# Substitutions in an antibody Fv against an Imm33 protein

The target was a bacterial immunity protein Imm33 domain-containing protein.

Target sequence (residues named without a prefix): MINNSDFGGFIVSNNILEGKPIRYTFRDQSSIPQLNGWNLLSIEDDEEYLSDAANFKILGADSIYEIAPVMLEIFEAPYGTDLCWLYEEGVHVGFYDLIEERETTIEEILSSAK

Starting Fv (heavy chain H:, light chain L:, each numbered sequentially): VH: QVQLQESGPGLVKPSETLSLTCTVSGFSNDVYADHWVRQAPGKGLEWLGVIDSDDITKYNTPFTSRLTISVDTSKNQFSLKLSSVTAADTAVYYCARLAILYSFHWGQGTLVTVSS VL: EIVLTQSPDFQSVTPKEKVTITCRASQSVGENLHWYQQKPDQSPKLLIKHVNRLESGIPSRFSGSGSGTDFTLTINSLEAEDAATYYCQQDDNGRLTFGQGTKLEIK

A model of the two together, with the target as the first chain:
């Protein structure tokens, strides 16, 4: 089900793959057809880190399911979606919408116009 | 550090083929798109075309009959050929690589003059 | 073809003033609109990507806004080093176009 080429590739920080929590998730329009536009960043990913493509991996849906399954739930959210991950006791409990500047739900994320 | 360097003849005779090569170094990601852009003296930027890491090409419409963009992965190079050139093709030619996170790396540019 | 039209073509500006440059697209480009700075005899330098995201190393006095067809580059408190030509650029699945450019001079 989740190993499906229709999902394309997610850009994931190496810091996340090395165990740091996901802090930011956003969807950009991409001109590279292998990419679905989703990016997953750690809070430790500063401007210099972001400027180097070697600091990131491109992951398919199977790999994303193992580290961040909620990304498959919000996959269809429009380009321009910009989210901060909220945690309680190390567990992801929700999203903060950085555009609307409020806590949000998966339903609201999927229904946003962009 | 990612670096792009254009190379090729700086002078081309009318009706001949303009041929340039871009050599990429310091890049290790397998997903990218390689562009050629030119700028006539005193004018704006003009996109010529792209070849991506899956070898899919797209050319700007006025150039589709004259332009070929190709890649030599073993040499970390991509190339431009523009046939049947005229004085209107005199420009600075830039190569550029688009990487993930919309990181766009540009060469320094090379002037190509079309003259008898 | 998507055509980008910038305004103004040229502007002479006093240091420390605010500058606004506009870019209008002939059809919607969503958020796939980017801004470049080019100084004489240099290659273009990406300033802002996807409308409003500053490229690494770009001073915070630069900002971008807009959506769809109407976009703005703003320079707050202009500095002498900002004298350059500015281009907007759209990306339509790998097909690029650039605006005609806005030349900015400092008094």

All structures here were modeled, so every effect on binding is a prediction, not a measurement.

## The Ile11 patch and the Asp28–Gln34 loop

Trial 1 changed H:isoleucine 100 to tryptophan and L:arginine 53 to lysine, and ranked far below the parent, meaning the best design so far. The indole kept isoleucine's contacts with target Ile11, Ala53 and Phe56, reached Ile58 and hydrogen-bonded to the Ala53 backbone. However, H:Leu101 lost Ile11 and H:Val31 lost Ile32, suggesting crowding. Lysine preserved the Asp28 salt bridge but not arginine's packing against Phe26.

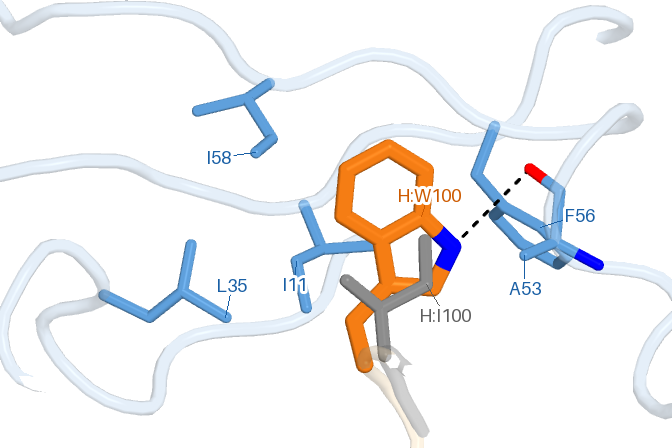
H:isoleucine 100 (gray) to tryptophan (orange), with target Ile11, Ala53 and Phe56 in blue. Dashes in these pictures mark polar contacts in a single prediction; the discussion ignores those that don't recur across predictions.

Trial 2 combined H:serine 28 to aspartate, H:serine 53 to alanine and L:asparagine 32 to glutamine. It ranked lower. The serines' glancing contacts with Ala54 and Gln34 disappeared. The longer glutamine bonded to the Gln29 backbone but lost asparagine's packing there, while L:Glu31 lost its own bond to Gln29.

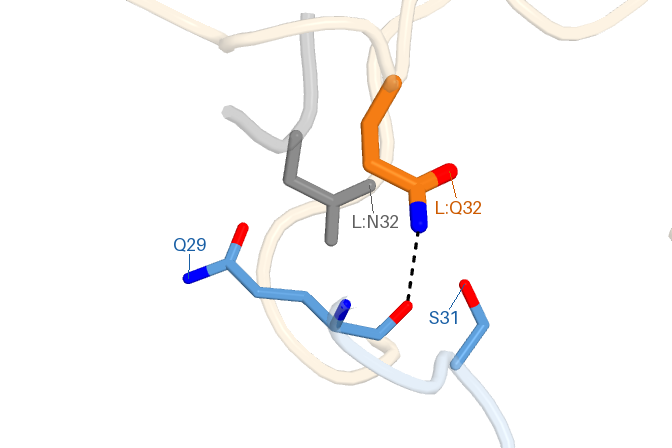
L:asparagine 32 to glutamine, beside target Gln29 and Ser31.

With H:aspartate 54 to glutamine and L:arginine 53 to phenylalanine, trial 3 also ranked lower. Glutamine still touched Gln34, but without aspartate's hydrogen bond. Phenylalanine had no charge to pair with Asp28 and did not take over the Phe26 contact either.

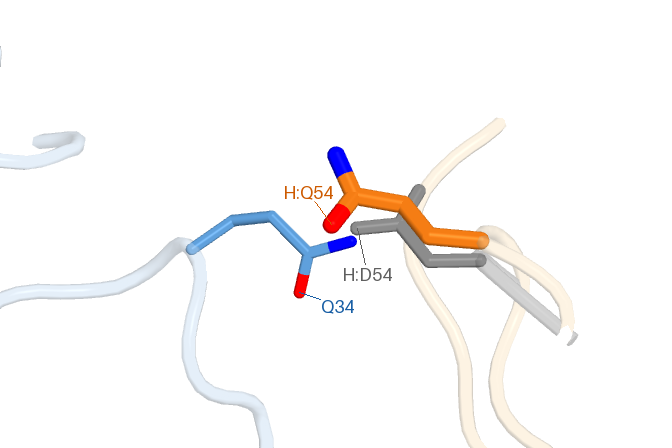
H:aspartate 54 to glutamine, next to target Gln34.

Trial 4, L:asparagine 32 to tyrosine with L:aspartate 91 to tyrosine, ranked much lower. The original residues had hydrogen-bonded to Gln29 and Ser31, respectively. The rings may have been too bulky for this loop, but the complex could not be modeled reliably enough to tell.

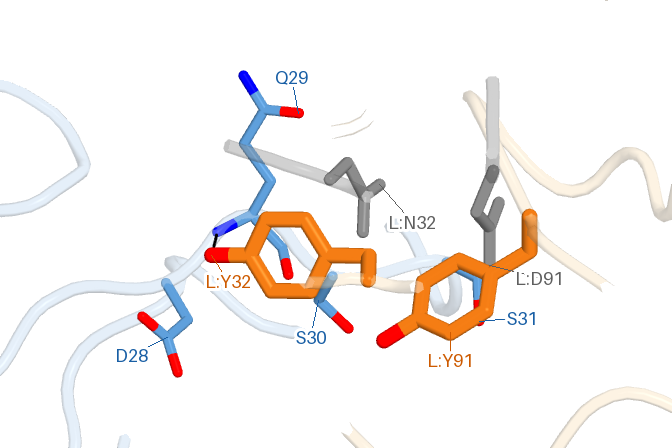
L:asparagine 32 and L:aspartate 91 to tyrosine, along target Asp28 to Ser31.

Trial 5 changed H:isoleucine 56 to threonine, H:serine 103 to glutamine and L:glutamate 31 to asparagine. It ranked higher and became the parent. Where serine had only grazed Ser51, H:Gln103 rested against it and bonded to the Leu50 backbone. L:Glu31 had bonded to Gln29 through its main chain, whereas asparagine bonded to Asp28 and the Gln29 backbone.

Nearby, L:His50 gained a hydrogen bond to Asp28, and L:Arg53 a salt bridge to Asp82. Removing a negative charge beside this acidic surface plausibly helped, though no substitution was tested alone. Position H:56 stayed off the target.

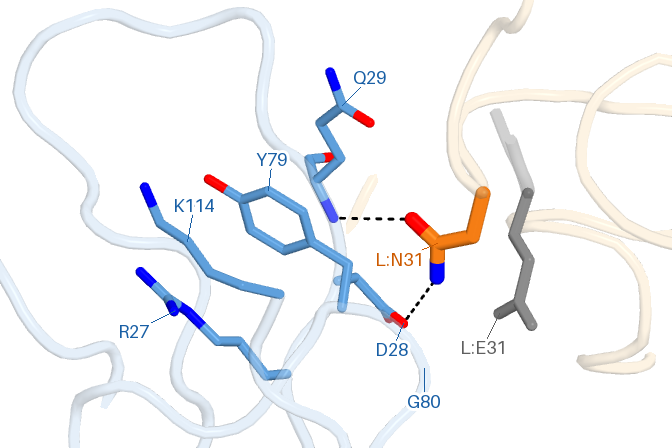
L:glutamate 31 to asparagine, near target Asp28, Gln29 and Tyr79.

In trial 6, L:asparagine 32 to methionine and L:aspartate 91 to glutamate sent the design far down the ranking. Methionine added Ser30 to the existing Gln29 contact, and glutamate kept the Ser31 hydrogen bond while adding packing. L:Asn31 lost its bond to the Gln29 backbone, but the contacts hardly explained so large a drop.

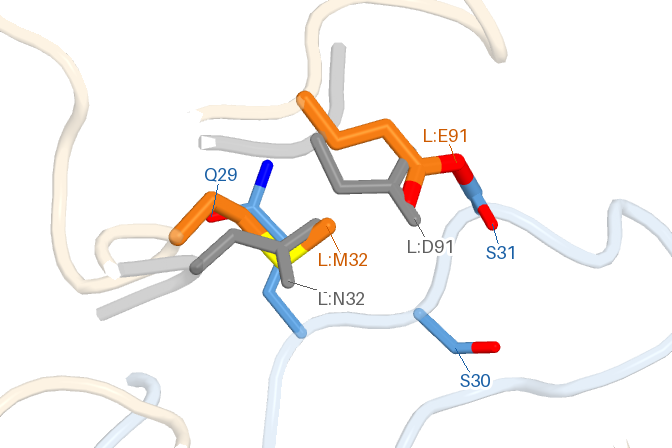
L:asparagine 32 to methionine and L:aspartate 91 to glutamate, with target Gln29, Ser30 and Ser31.

## The Phe56 surface and the Asp82 edge

Trial 7 brought together H:leucine 101 to phenylalanine, L:asparagine 32 to aspartate and L:asparagine 52 to aspartate, and ranked lower. Phenylalanine extended leucine's contacts with Ile11, Asn39 and Phe56 to Leu41 and Leu50, and L:Asp32 stayed against Gln29. But position L:52 lost its faint touch on Ile99, L:His50 its bond to Asp28 and L:Arg53 its bridge to Asp82. Repulsion between acidic groups may have outweighed the extra packing.

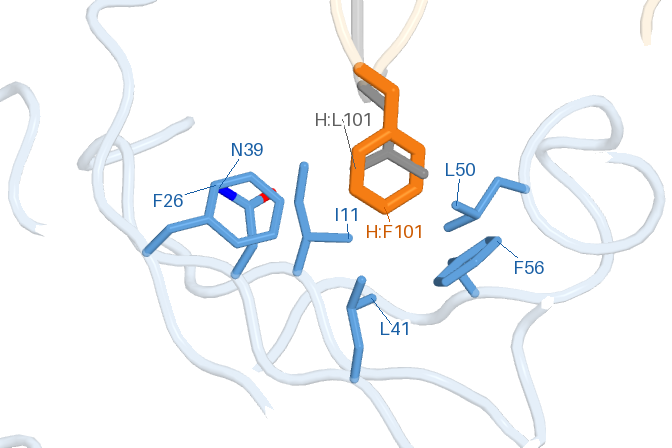
H:leucine 101 to phenylalanine, among target Ile11, Asn39, Leu41, Leu50 and Phe56.

Trial 8 returned H:threonine 56 to isoleucine and changed H:isoleucine 100 to leucine and L:asparagine 93 to aspartate. It ranked about level with the parent, which was kept. Leucine held Ile11 and traded Ala53 and Phe56 for Ile58. Position H:56 remained out of contact, and L:93 only skimmed the target with either residue.

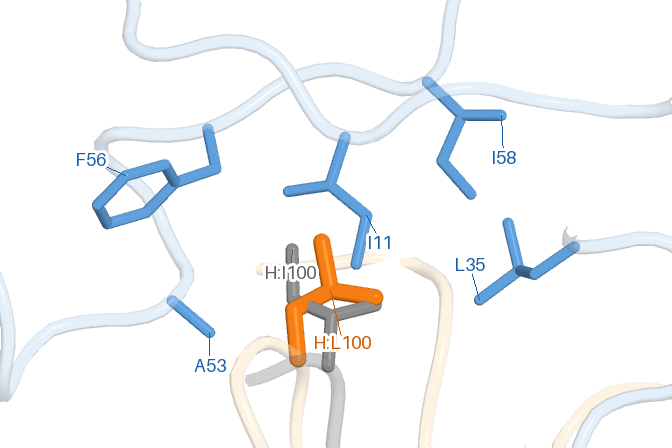
H:isoleucine 100 to leucine, facing target Ile11, Phe56 and Ile58.

Pairing L:asparagine 32 to serine with L:asparagine 52 to arginine, trial 9 ranked higher, and both substitutions were carried forward. Serine maintained the Gln29 contact with a smaller side chain. Whereas L:Asn52 had scarcely reached Ile99, arginine lay against it and formed a salt bridge with Asp82. Its long, positively charged side chain seemed the likelier contributor, consistent with the drop when aspartate occupied this position in trial 7.

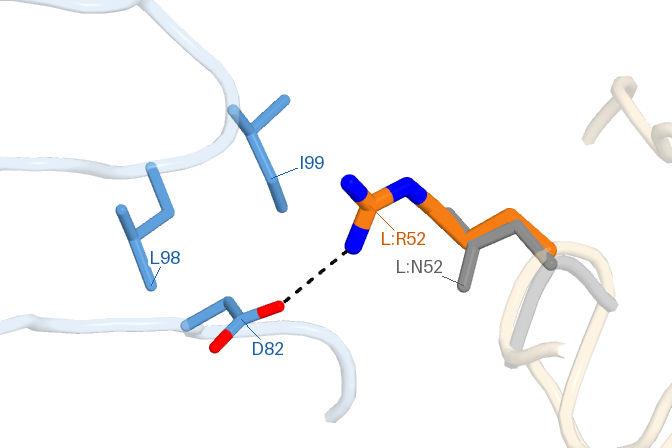
L:asparagine 52 to arginine, with target Asp82, Leu98 and Ile99.

Trial 10 changed H:leucine 101 to glutamine, L:histidine 50 to asparagine and L:arginine 53 to isoleucine. It ranked far lower. The polar glutamine kept Phe56 but lost Ile11 and Asn39. Neither new light-chain residue engaged the target, giving up their predecessors' contacts with Phe26, Asp28, Gln29 and Asp82. The Fv also shifted on the target, and H:Gln103 lost Leu50 and Ser51.

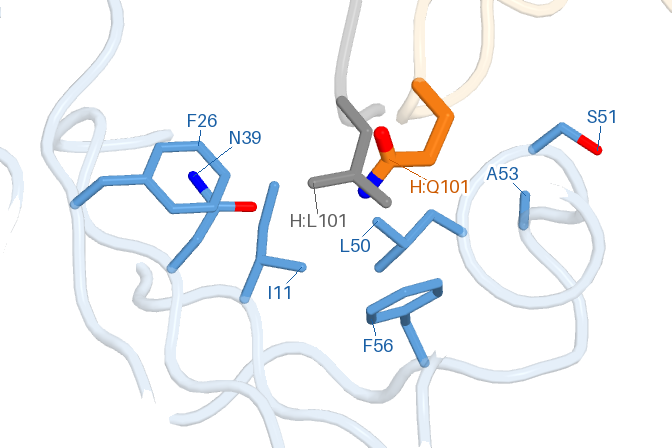
H:leucine 101 to glutamine, near target Ile11, Asn39 and Phe56.

The combination in trial 11, H:aspartate 54 to glutamine, H:isoleucine 100 to tyrosine and L:arginine 53 to methionine, ranked much lower too. Tyrosine retained isoleucine's packing and added bonds to the Ala53 and Phe56 backbones, while glutamine again lost the Gln34 hydrogen bond. Methionine covered Phe26 but could not replace arginine's salt bridges, and L:Arg52 lost Asp82 as well. Hydrophobic contact alone appeared insufficient at L:53.

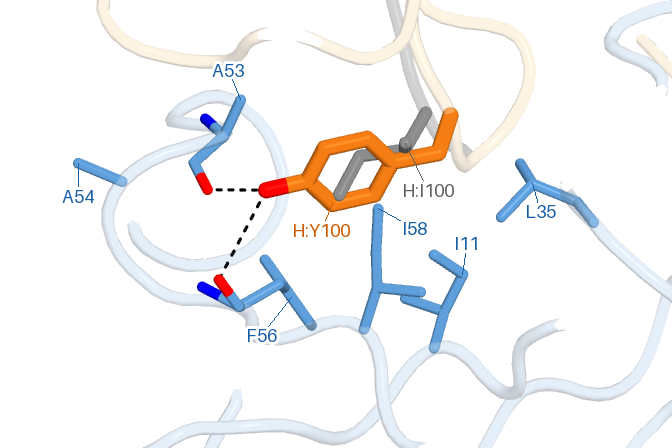
H:isoleucine 100 to tyrosine, beside target Ile11, Ala53 and Phe56.

## Around Ser31 and the Leu50 helix

Trial 12 changed H:alanine 33 to leucine and H:isoleucine 100 to leucine. The result ranked higher and became the parent. Alanine had made no lasting contact, but H:Leu33 reached Ser31 and Ile32, and L:Asp91 gained packing against Ser31. H:Leu100 kept only Ile11. Since that substitution had also appeared in the neutral trial 8, filling space at H:33 was the more plausible source of the gain.

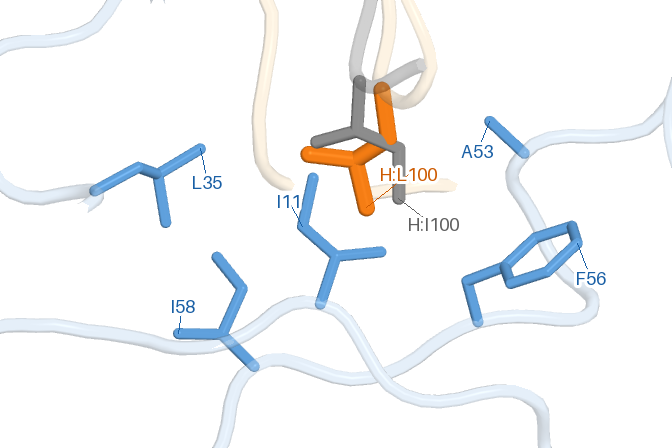
H:isoleucine 100 to leucine, with target Ile11, Ala53 and Phe56.

In trial 13, H:glutamine 103 to tryptophan, L:glycine 30 to glutamine and L:histidine 50 to glutamine lowered the rank. Tryptophan preserved glutamine's contacts and added packing against Leu50. L:Gln30 lay against Gln29 and Tyr79, where glycine had only brushed Gln29, and L:Gln50 reproduced histidine's contacts. Apart from L:Asp91 losing its Ser31 packing, little in the contacts accounted for the decline.

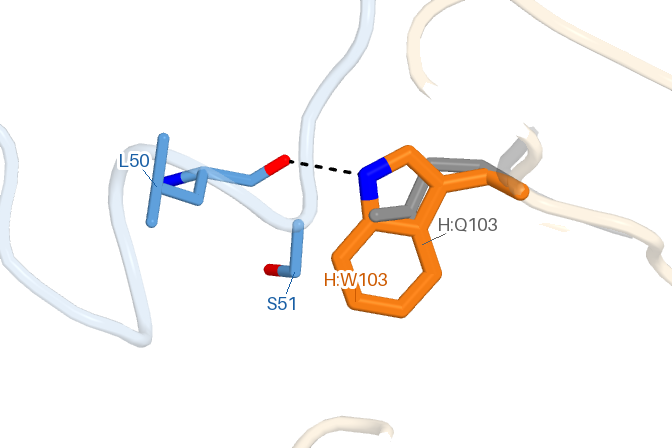
H:glutamine 103 to tryptophan, at target Leu50 and Ser51.

Trial 14, L:arginine 53 to valine with L:aspartate 91 to tyrosine, ranked far lower. The short, uncharged valine reached none of Phe26, Asp28 or Asp82, and tyrosine touched Ser31 without aspartate's hydrogen bond. The losses extended to the heavy chain, where H:Leu101 left Asn39 and H:Gln103 left the helix.

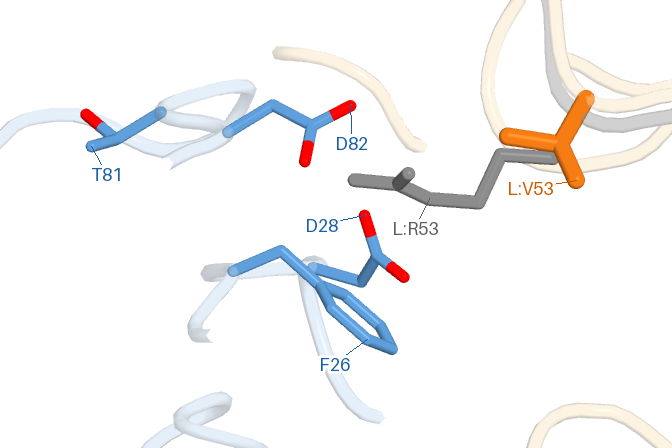
L:arginine 53 to valine, opposite target Phe26, Asp28 and Asp82.

Trial 15 changed H:asparagine 29 to glutamate, H:leucine 100 to valine and L:aspartate 91 to glutamine, and fell far below the parent. Glutamate touched Ala53 and Ala54 but lost asparagine's bond to the Ala53 backbone, perhaps because a carboxylate lacks the amide's donor group. Valine kept Ile11 and added Ala53. Glutamine preserved the Ser31 contacts, so, as in trial 6, any cost at L:91 may have come from the extra length.

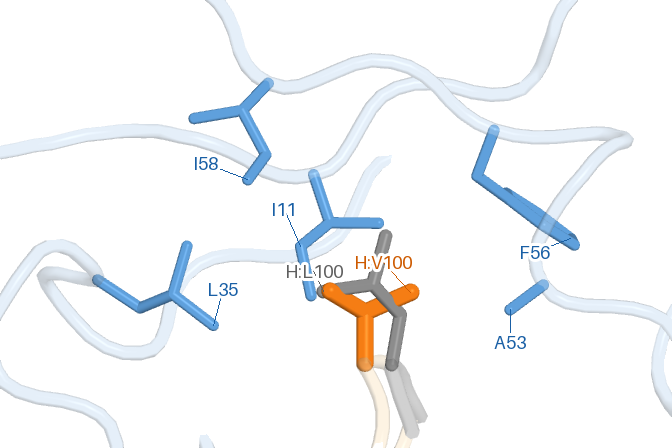
H:leucine 100 to valine, near target Ile11 and Ala53.

## Where CDR-L1 and CDR-H1 meet the target

With L:asparagine 31 to glutamate, L:serine 32 to tyrosine and L:arginine 53 to tyrosine, trial 16 ranked much lower. L:Tyr32 went beyond serine's Gln29 contact, touching Asp28 and bonding to the Gln29 backbone. However, glutamate lost asparagine's hold on Asp28, Gln29 and Tyr79, and L:Tyr53 kept none of arginine's interactions. Adding an acid while removing a base probably suited this acidic surface poorly.

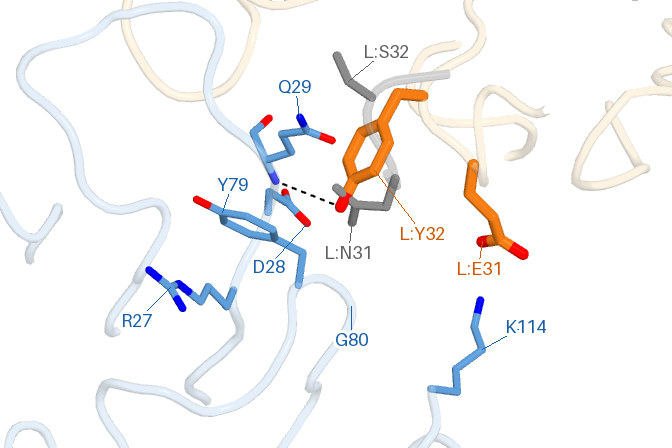
L:serine 32 to tyrosine and L:asparagine 31 to glutamate, with target Asp28, Gln29 and Tyr79.

Trial 17 combined H:leucine 33 to asparagine, L:asparagine 31 to arginine and L:serine 56 to histidine. It ranked lower. H:Asn33 exchanged leucine's packing against Ser31 and Ile32 for a hydrogen bond to Ser31. Histidine made the opposite trade, replacing a bond to Glu47 with packing against Glu47, Glu48 and Ser51. L:Arg31 made only a main-chain bond to Gln29, so a positive charge near Asp28 did not guarantee a salt bridge.

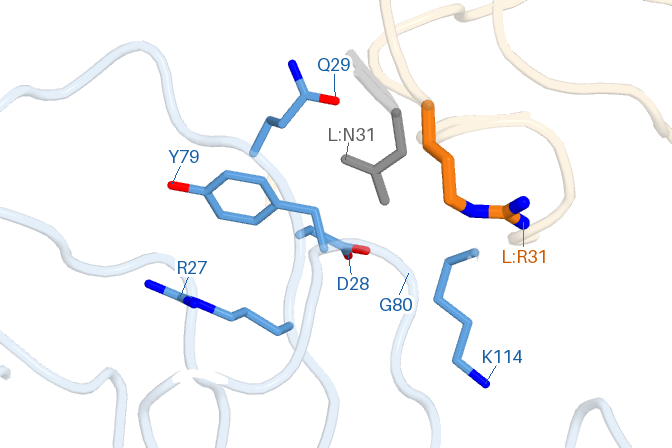
L:asparagine 31 to arginine, beside target Asp28, Gln29 and Tyr79.

Trial 18 changed H:valine 31 to tyrosine, H:leucine 33 to tyrosine and L:histidine 50 to asparagine, and ranked far lower. H:Tyr31 touched Ile58 as valine had, H:Tyr33 kept Ile32 but lost Ser31, and asparagine matched histidine's contacts with Asp28 and Gln29. The rings added bulk without new partners, though these modest contact changes left the size of the drop unexplained.

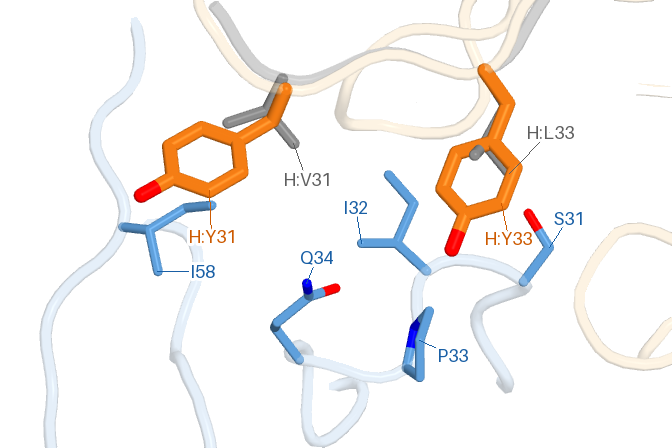
H:leucine 33 and H:valine 31 to tyrosine, with target Ser31, Ile32 and Ile58.

## The whole interface

The best design came from trial 12 and ranked far higher than the start, with a confidently modeled interface. It carried H:Leu33, H:Thr56, H:Leu100, H:Gln103, L:Asn31, L:Ser32 and L:Arg52.

Final sequence: VH: QVQLQESGPGLVKPSETLSLTCTVSGFSNDVYLDHWVRQAPGKGLEWLGVIDSDDTTKYNTPFTSRLTISVDTSKNQFSLKLSSVTAADTAVYYCARLALLYQFHWGQGTLVTVSS VL: EIVLTQSPDFQSVTPKEKVTITCRASQSVGNSLHWYQQKPDQSPKLLIKHVRRLESGIPSRFSGSGSGTDFTLTINSLEAEDAATYYCQQDDNGRLTFGQGTKLEIK

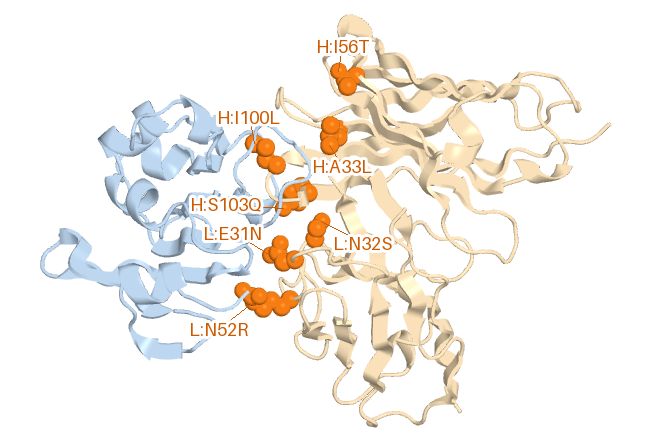
The final complex, with the target in pale blue, the binder in pale orange and substituted side chains as orange spheres.

On the target's acidic side, the predictions favored arginine at L:53, which combined packing against Phe26 with salt bridges to Asp28 and Asp82, and at L:52, which reached Asp82 and Ile99. Every design that replaced L:Arg53 ranked lower, even with lysine. Along the Asp28–Ser31 loop, they favored compact polar residues: L:Asn31, L:Ser32, L:His50 and L:Asp91.

On the heavy chain, they favored medium-sized aliphatic residues: leucine at H:33 against Ile32, leucine or isoleucine at H:100 against Ile11, and leucine at H:101 against Phe56. Amides at H:29 and H:103 supplied hydrogen bonds to the target backbone.

Because substitutions always came in groups, these preferences remained inferences. The predictions argued against acids at L:31 and L:52, longer side chains at L:32 and L:91, and aromatic rings at H:31, H:33, H:100, H:101 and H:103, even where those rings added contacts.